User: The target is UPF0225 protein Cgl1438/cg1626, from Actinomycetes.

Target sequence: MGKRCPCGTGLTYGECCYRFHSGEWVAPTAEALMRSRFTAFAVGNSQYLLDTWDPETRPSELGLDMGIDFYRLDILETTGGGPFDSTGTVKFQAFYKGLASGVQEEDSTFRKVNGAWVYSTGDVD

Starting minibinder: DHFANPAIERLVREMERRLEAAETDTEFFRTFREYHARLEAMEEEAGGRDPREFEKGFAAMNRIYRRLVKRYPRL

Co-folded model of the target and the binder:
């Protein structure tokens, strides 16, 4: 809550992505959703990840990388995904450390379902 | 990945086989944590012996993890 939000806004978690996780805020763009999902992954909120997953692609179960700390998110490119769009993409690098270290680069596709942005699929490079 | 310590080599290769065979992300991440912990335990039991061999083991586990985890996009 008082720690810096993992998504990199400079706000505390309580001032930032916690408001998405609690349901107070709904992500207005694909990028905002992606940042909130990165934070959910970093703090271990698997339910938020499943709740914001496209029901047509959502896995039956979601494992978390126990002992892996996702500590930095760099957004490289976006297409669409604005407040008035119905689809969009976000290409990003997610940096991790802990039991293993590295960078995961993903080009993720998002769409609106019942007026809310959800994560559909991703290509990991 | 050439090891002078056959127990370390066996552990790393066994981990790789199990990670390749994992059917779910839950199984994948649990398996990686399990094998990493076993290498840590071996290192503790060695009491500082073979430090370069353990370093190679952890480095190999990291490379295997980076390569195989790419099958699980989630963001």
């Amino acid at each position: 809550m008082g720690k810096r939000c993992p998504c990199g806004t400079g706000l505390t978690y309580g001032e930032c992505c916690y408001r998405f996780h609690s349901g107070e805020w709904v992500a207005p763009t694909a990028e905002a959703l992606m940042r909130s999902r990165f934070t959910a992954f970093a703090v271990g909120n698997s339910q938020y990840l499943l709740d914001t997953w496209d029901p047509e692609t959502r896995p039956s179960e979601l494992g978390l990388d126990m002992g892996i700390d996702f500590y930095r998110l760099d957004i490289l490119e976006t297409t669409g995904g604005g407040p008035f769009d119905s689809t969009g993409t976000v290409k990003f690098q997610a940096f991790y450390k802990g039991l293993a270290s590295g960078v995961q680069e993903e080009d993720s596709t998002f769409r609106k379902v019942n007026g809310a942005w959800v994560y559909s699929t991703g290509d990991v490079d | 990945d050439h090891f002078a310590n056959p127990a370390i080599e066996r552990l790393v290769r066994e981990m790789e086989r199990r990670l390749e065979a994992a059917e779910t992300d839950t199984e994948f991440f649990r398996t990686f944590r399990e094998y990493h912990a076993r290498l840590e335990a071996m290192e503790e039991e060695a009491g500082g012996r073979d430090p370069r061999e353990f370093e190679k083991g952890f480095a190999a586990m990291n490379r295997i993890y980076r390569r195989l985890v790419k099958r699980y996009p989630r963001l």

What is the site like?

Expert: It combines aromatic residues, including target F41, F92 and Y96, with loops around D65, L99 and V124. The binder presents helices 2 and 3 and its tail. All structures and binding outcomes here are predicted rather than measured. Each variant is compared with the reference, the best design so far.

User: What about D25V, F29K, H36Q and E40M in helix 2? D25 and F29 touch the target's L62–D65 stretch, H36 hydrogen-bonds to target L99, and E40 grazes it.

Expert: The predicted effect is strongly negative. No reliable complex emerges, so new contacts are unknown. Charge replacing a packed ring may contribute.

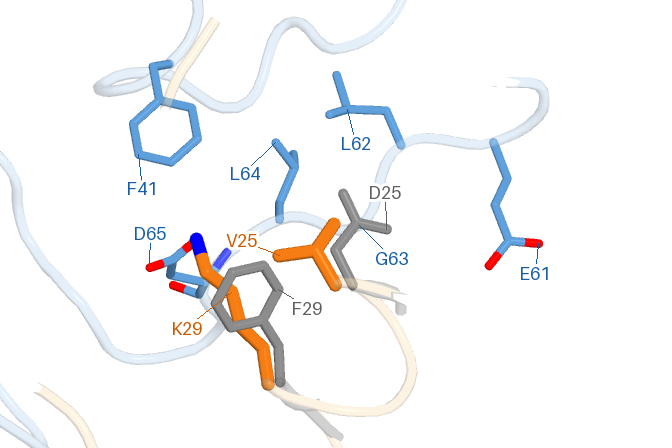
D25V and F29K overlaid on the reference pose near target E61–D65, with old side chains gray, new ones orange and target residues blue. These views use one predicted model apiece and draw its polar contacts as dashes; a bond that most other predictions lack is treated as absent in the text.

User: And H36M, V69D and K70I? H36 meets target L99; in helix 3, V69 brushes target D65, Y96 and Q104, while K70 touches target V124 and D125.

Expert: This variant is far inferior by the score, with no dependable placement. Repulsion between binder D69 and target D65 is one possibility.

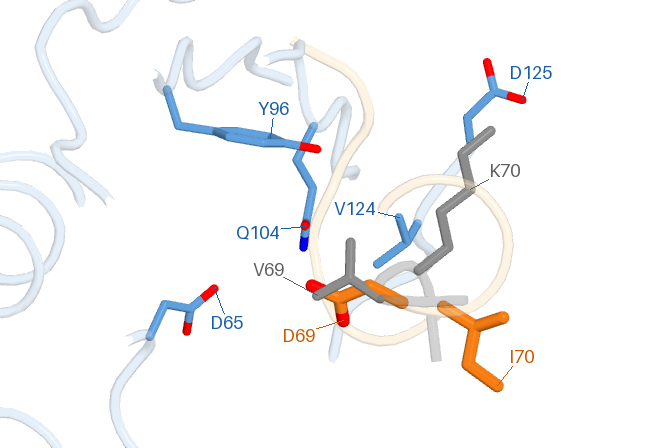
V69D and K70I overlaid on the reference pose near target D65, V124 and D125.

User: What do D25Q, K70M and P73F do? D25 touches target L62 and G63, K70 the target's end, and tail residue P73 target G122 and V124.

Expert: Their predicted effect is negative. M70 shifts to target Y96 and Q104, and F73 reaches target F41, F70 and F92. Binder F29 and F32 lose some packing, perhaps offsetting those gains.

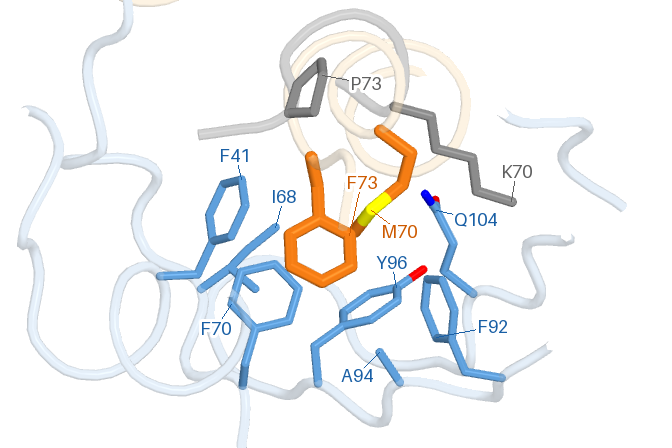
P73F and K70M near target F41, F70 and Y96, with the old binder overlaid on the new pose.

User: What about P73L alone, at that proline beside target G122 and V124?

Expert: It is far superior by the score and becomes the reference. L73 rests against target F70 and Q104, its backbone hydrogen-bonding to Q104. Leucine probably helps by offering nonpolar bulk while removing proline's backbone constraint.

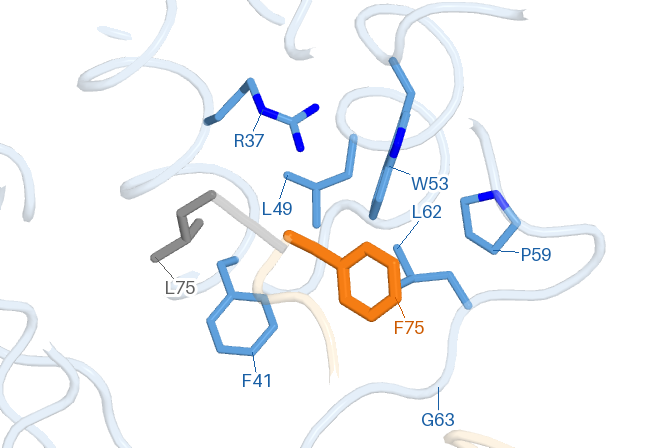
L75F, an edit from a separate variant, overlaid on the starting pose near target R37, F41 and W53.

User: Still starting from the original design, what about T26Y, F32L, R33L and L75F? T26 hydrogen-bonds to target E61, F32 and R33 touch target L99, and L75 meets target F41 and F92.

Expert: Against that design, the predicted effect is strongly negative, and the binder's position is uncertain. Weaker helix 2 packing or a crowded tail could be responsible. Only P73L carries forward.

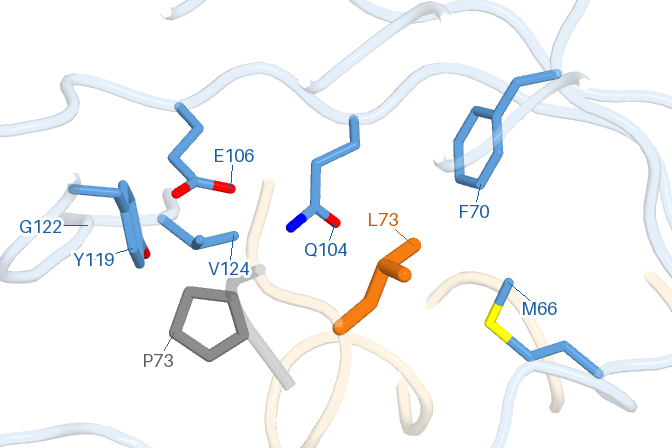
P73L near target F70, Q104, G122 and V124.

User: How about E40Q, N62W, L73Y and L75M? E40 skims target L99, N62 hydrogen-bonds to target S101, and both leucines touch target F70.

Expert: The result is far inferior by the score. Y73 and M75 find broader hydrophobic contact, but W62 trades the S101 bond for target L99, and binder F32 loses its packing. Bulkier side chains may displace the helices.

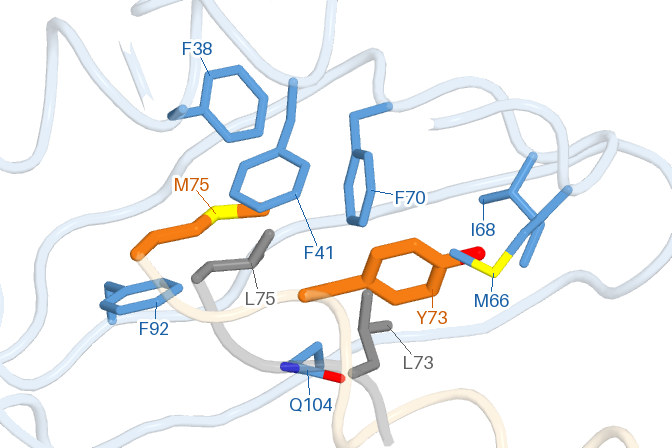
L75M and L73Y near target F41, F70 and F92.

User: And Y65F, R66Q and L75V? Y65 lies against target I68, Y96 and A100 and hydrogen-bonds to target M66. R66 touches target S101 and G102, and L75 target F41, F70 and F92.

Expert: The predicted effect is positive, and all three enter the reference. F65 keeps the ring's packing, suggesting the hydroxyl is dispensable. Q66 hydrogen-bonds to the target's S101 backbone, and V75 reaches target M34, R37 and F38. No single edit can be credited.

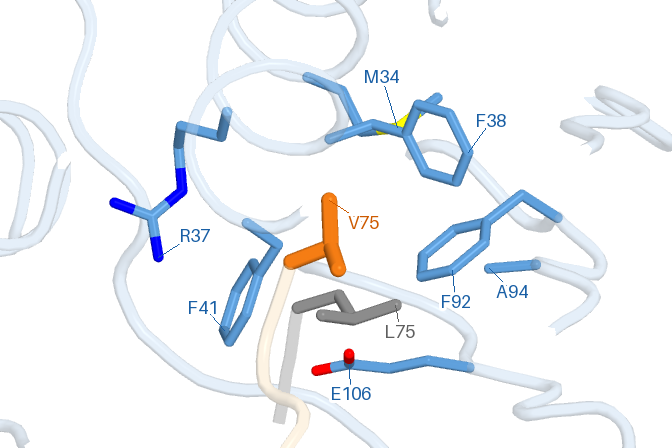
L75V near target M34, R37, F38 and F41.

User: What does V69T do, where valine grazes target Y96?

Expert: The predicted effect is about neutral, so valine stays. Threonine only brushes target Y96 and Q104, suggesting this edge tolerates a similarly sized polar group.

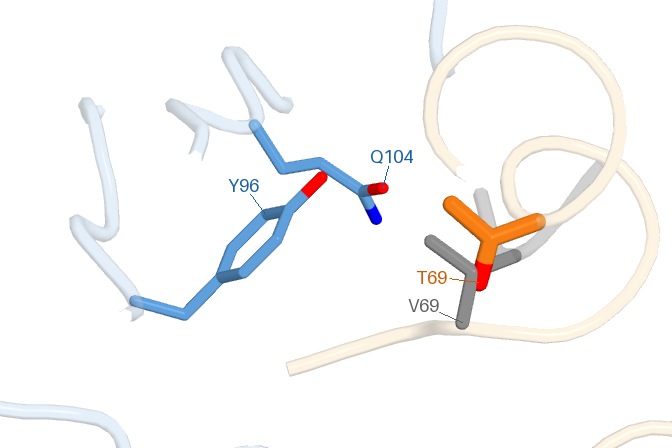
V69T beside target Y96 and Q104.

User: What about F29I, H36W and L73Y? The old residues touch target M66, L99 and F70, respectively.

Expert: By the score this is far inferior, and no trustworthy arrangement appears. Larger rings at 36 and 73 may fit poorly, though the edits cannot be separated.

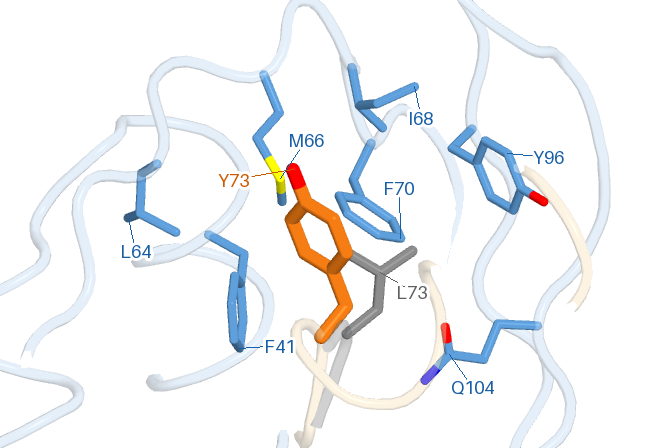
L73Y near target F70, Y96 and Q104.

User: And P51A, at a helix 3 proline without lasting target contact?

Expert: It is roughly level by the score and is not kept. Alanine likewise stays off the target, which probably explains this.

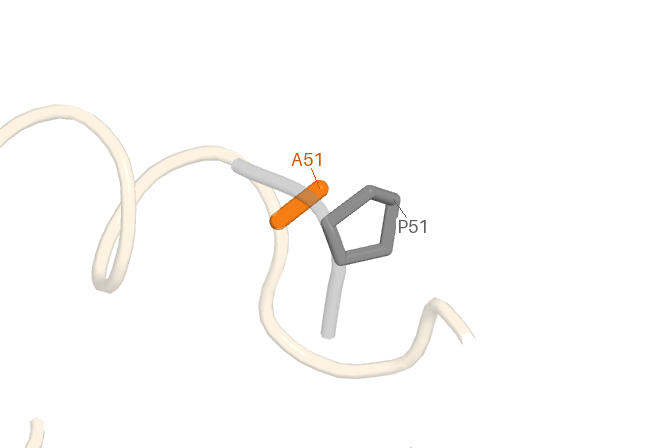
P51A, with no target residue close enough to draw.

User: How do D25E, F29L, R33K and R74Q fare? D25 touches target L62 and G63, and F29 target M66. R33 and R74 form salt bridges with target D65 and E106, respectively.

Expert: Their predicted effect is strongly negative. L29 and K33 preserve the main contacts, but E25 loosens, and Q74 loses the salt bridge and hydrogen bonds to target R37, Y119 and G122. A less anchored tail is a plausible cause.

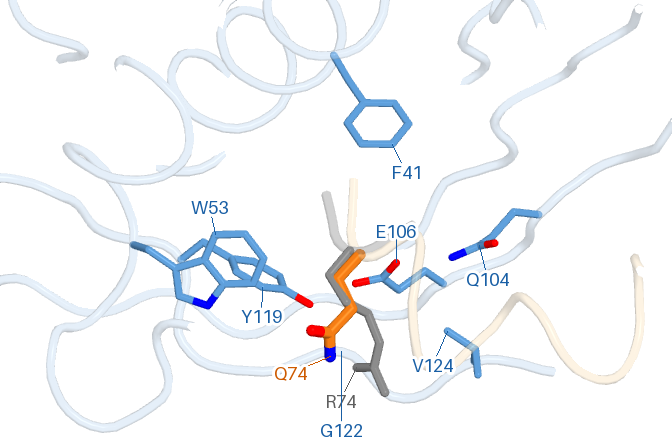
R74Q near target E106, Y119 and G122.

User: What about T26V, R71D, Y72H and V75L? T26 skims target E61 and G63, R71 has no stable contact, Y72 grazes target F41, and V75 sits among target M34, F38, F41 and F92.

Expert: This variant is superior by the score and becomes the reference. L75 regains target F70, while the other three make little or no contact. The contacts do not clearly explain the gain.

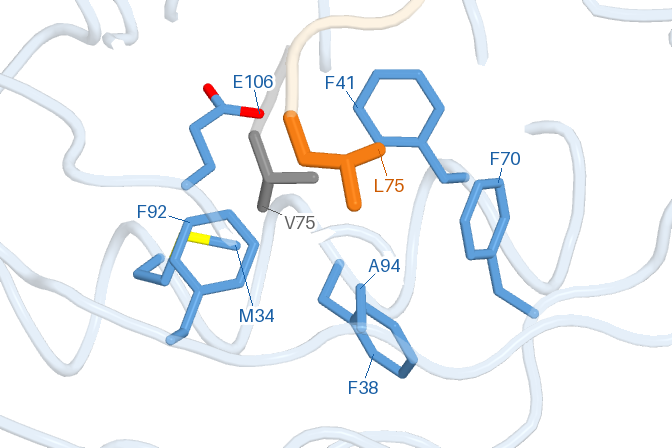
V75L near target F41, F70 and F92.

User: And R33E, Q66Y and L73N? R33 pairs with target D65, Q66 hydrogen-bonds to target S101, and L73 touches target F70 and Q104.

Expert: The predicted effect is strongly negative, without a credible complex. E33 may repel target D65, and polar asparagine probably suits target F70 poorly.

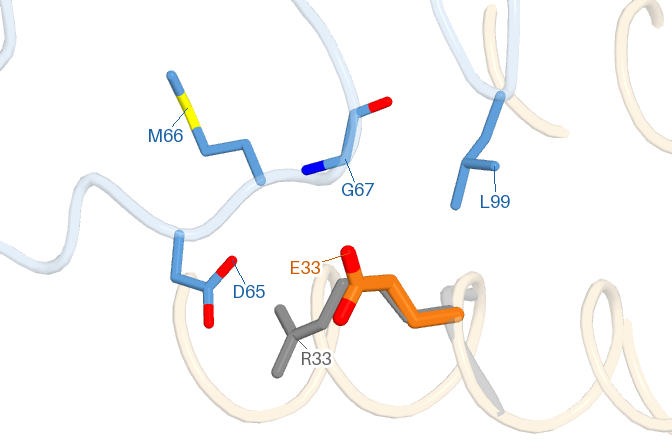
R33E overlaid on the reference pose near target D65, M66, G67 and L99.

User: What of E23T, T24G, D25P and D71R? None of the old residues consistently touches the target.

Expert: By the score little changes, and the reference stands. The replacements make no lasting contact either, suggesting tolerant positions.

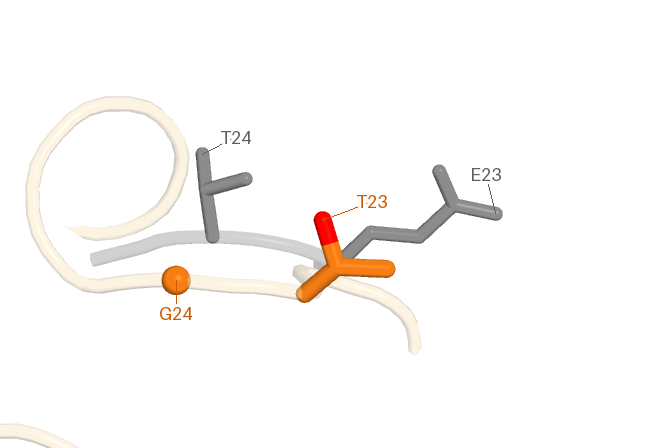
T24G and E23T, with no target residue close enough to draw.

User: And Q66R, where glutamine hydrogen-bonds to the target's S101 backbone?

Expert: The predicted effect is essentially neutral, so Q66 stays. Arginine leans on target G102 instead, so that bond appears replaceable.

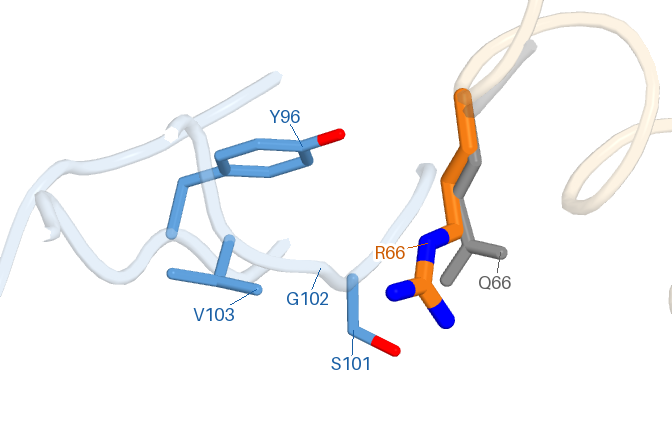
Q66R near target S101 and G102.

User: What about F32V, F65I and L75V? F32 covers target L99 and A100, F65 target I68, Y96 and A100, and L75 target F41, F70 and F92.

Expert: Together they are far inferior by the score. V32 retains only target L99, and I65 only target A100. V75 remains well packed and featured in an earlier reference, so losing the rings is the likelier cause.

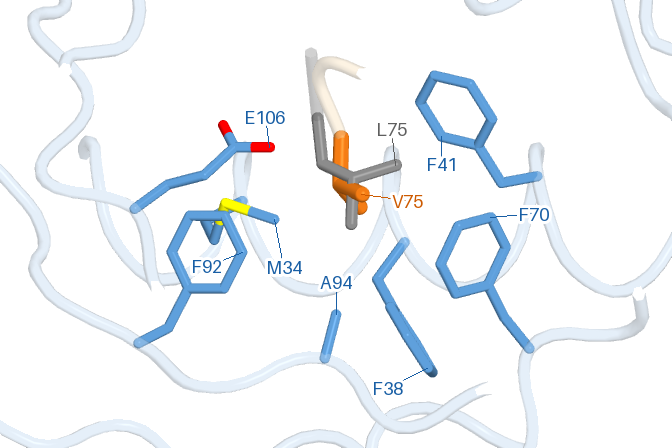
L75V near target M34, F41, F70 and F92.

User: And F29P, N62Y and R74G? F29 touches target M66, N62 target A100 and S101, and R74 target G122 and V124.

Expert: The predicted effect is strongly negative. Y62 merely grazes target L99 and G74 skims target F41, Q104 and E106, both losing hydrogen bonds. Those losses may matter, and P29, though still touching target M66, could distort helix 2.

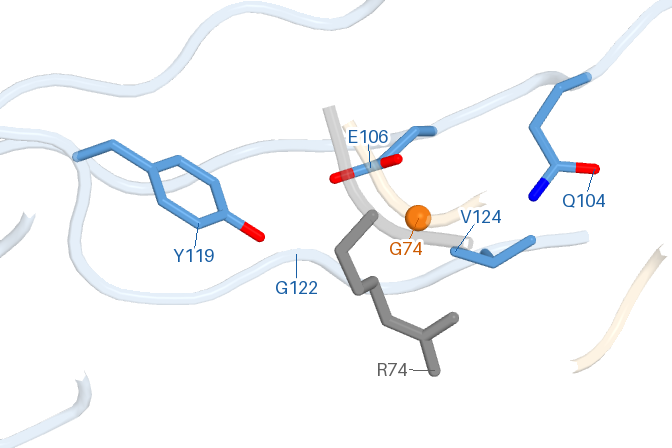
R74G near target E106, G122 and V124.

User: Which design is best overall?

Expert: The one carrying T26V, Y65F, R66Q, R71D, Y72H and P73L. It is far superior to the start by the score, with a confidently predicted interface.

Its sequence: DHFANPAIERLVREMERRLEAAETDVEFFRTFREYHARLEAMEEEAGGRDPREFEKGFAAMNRIFQRLVKDHLRL

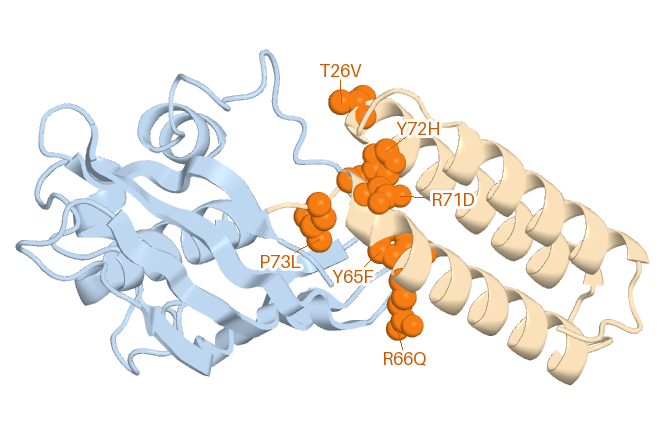
The whole final complex, with the target pale blue, the binder pale orange and side chains that differ from the start as orange spheres.

User: What does this target want from a binder?

Expert: The predictions most clearly favor leucine at binder position 73, against target F70. Combined edits also support an aliphatic residue at 75 against target F41 and F92, and arginine at 74 for hydrogen bonding.

On the helices, they favor phenylalanine at 32 and 65 around target L99, A100 and Y96, a positive charge at 33 facing target D65, and keeping binder F29, H36 and N62 against the target's loops. Positions 23–25, 51 and 71 appear tolerant. Though the evidence comes from grouped edits, the predictions argue against bulky rings at 62 or 73, acids at 33 or 69, and shrinking 32, 65 or 74.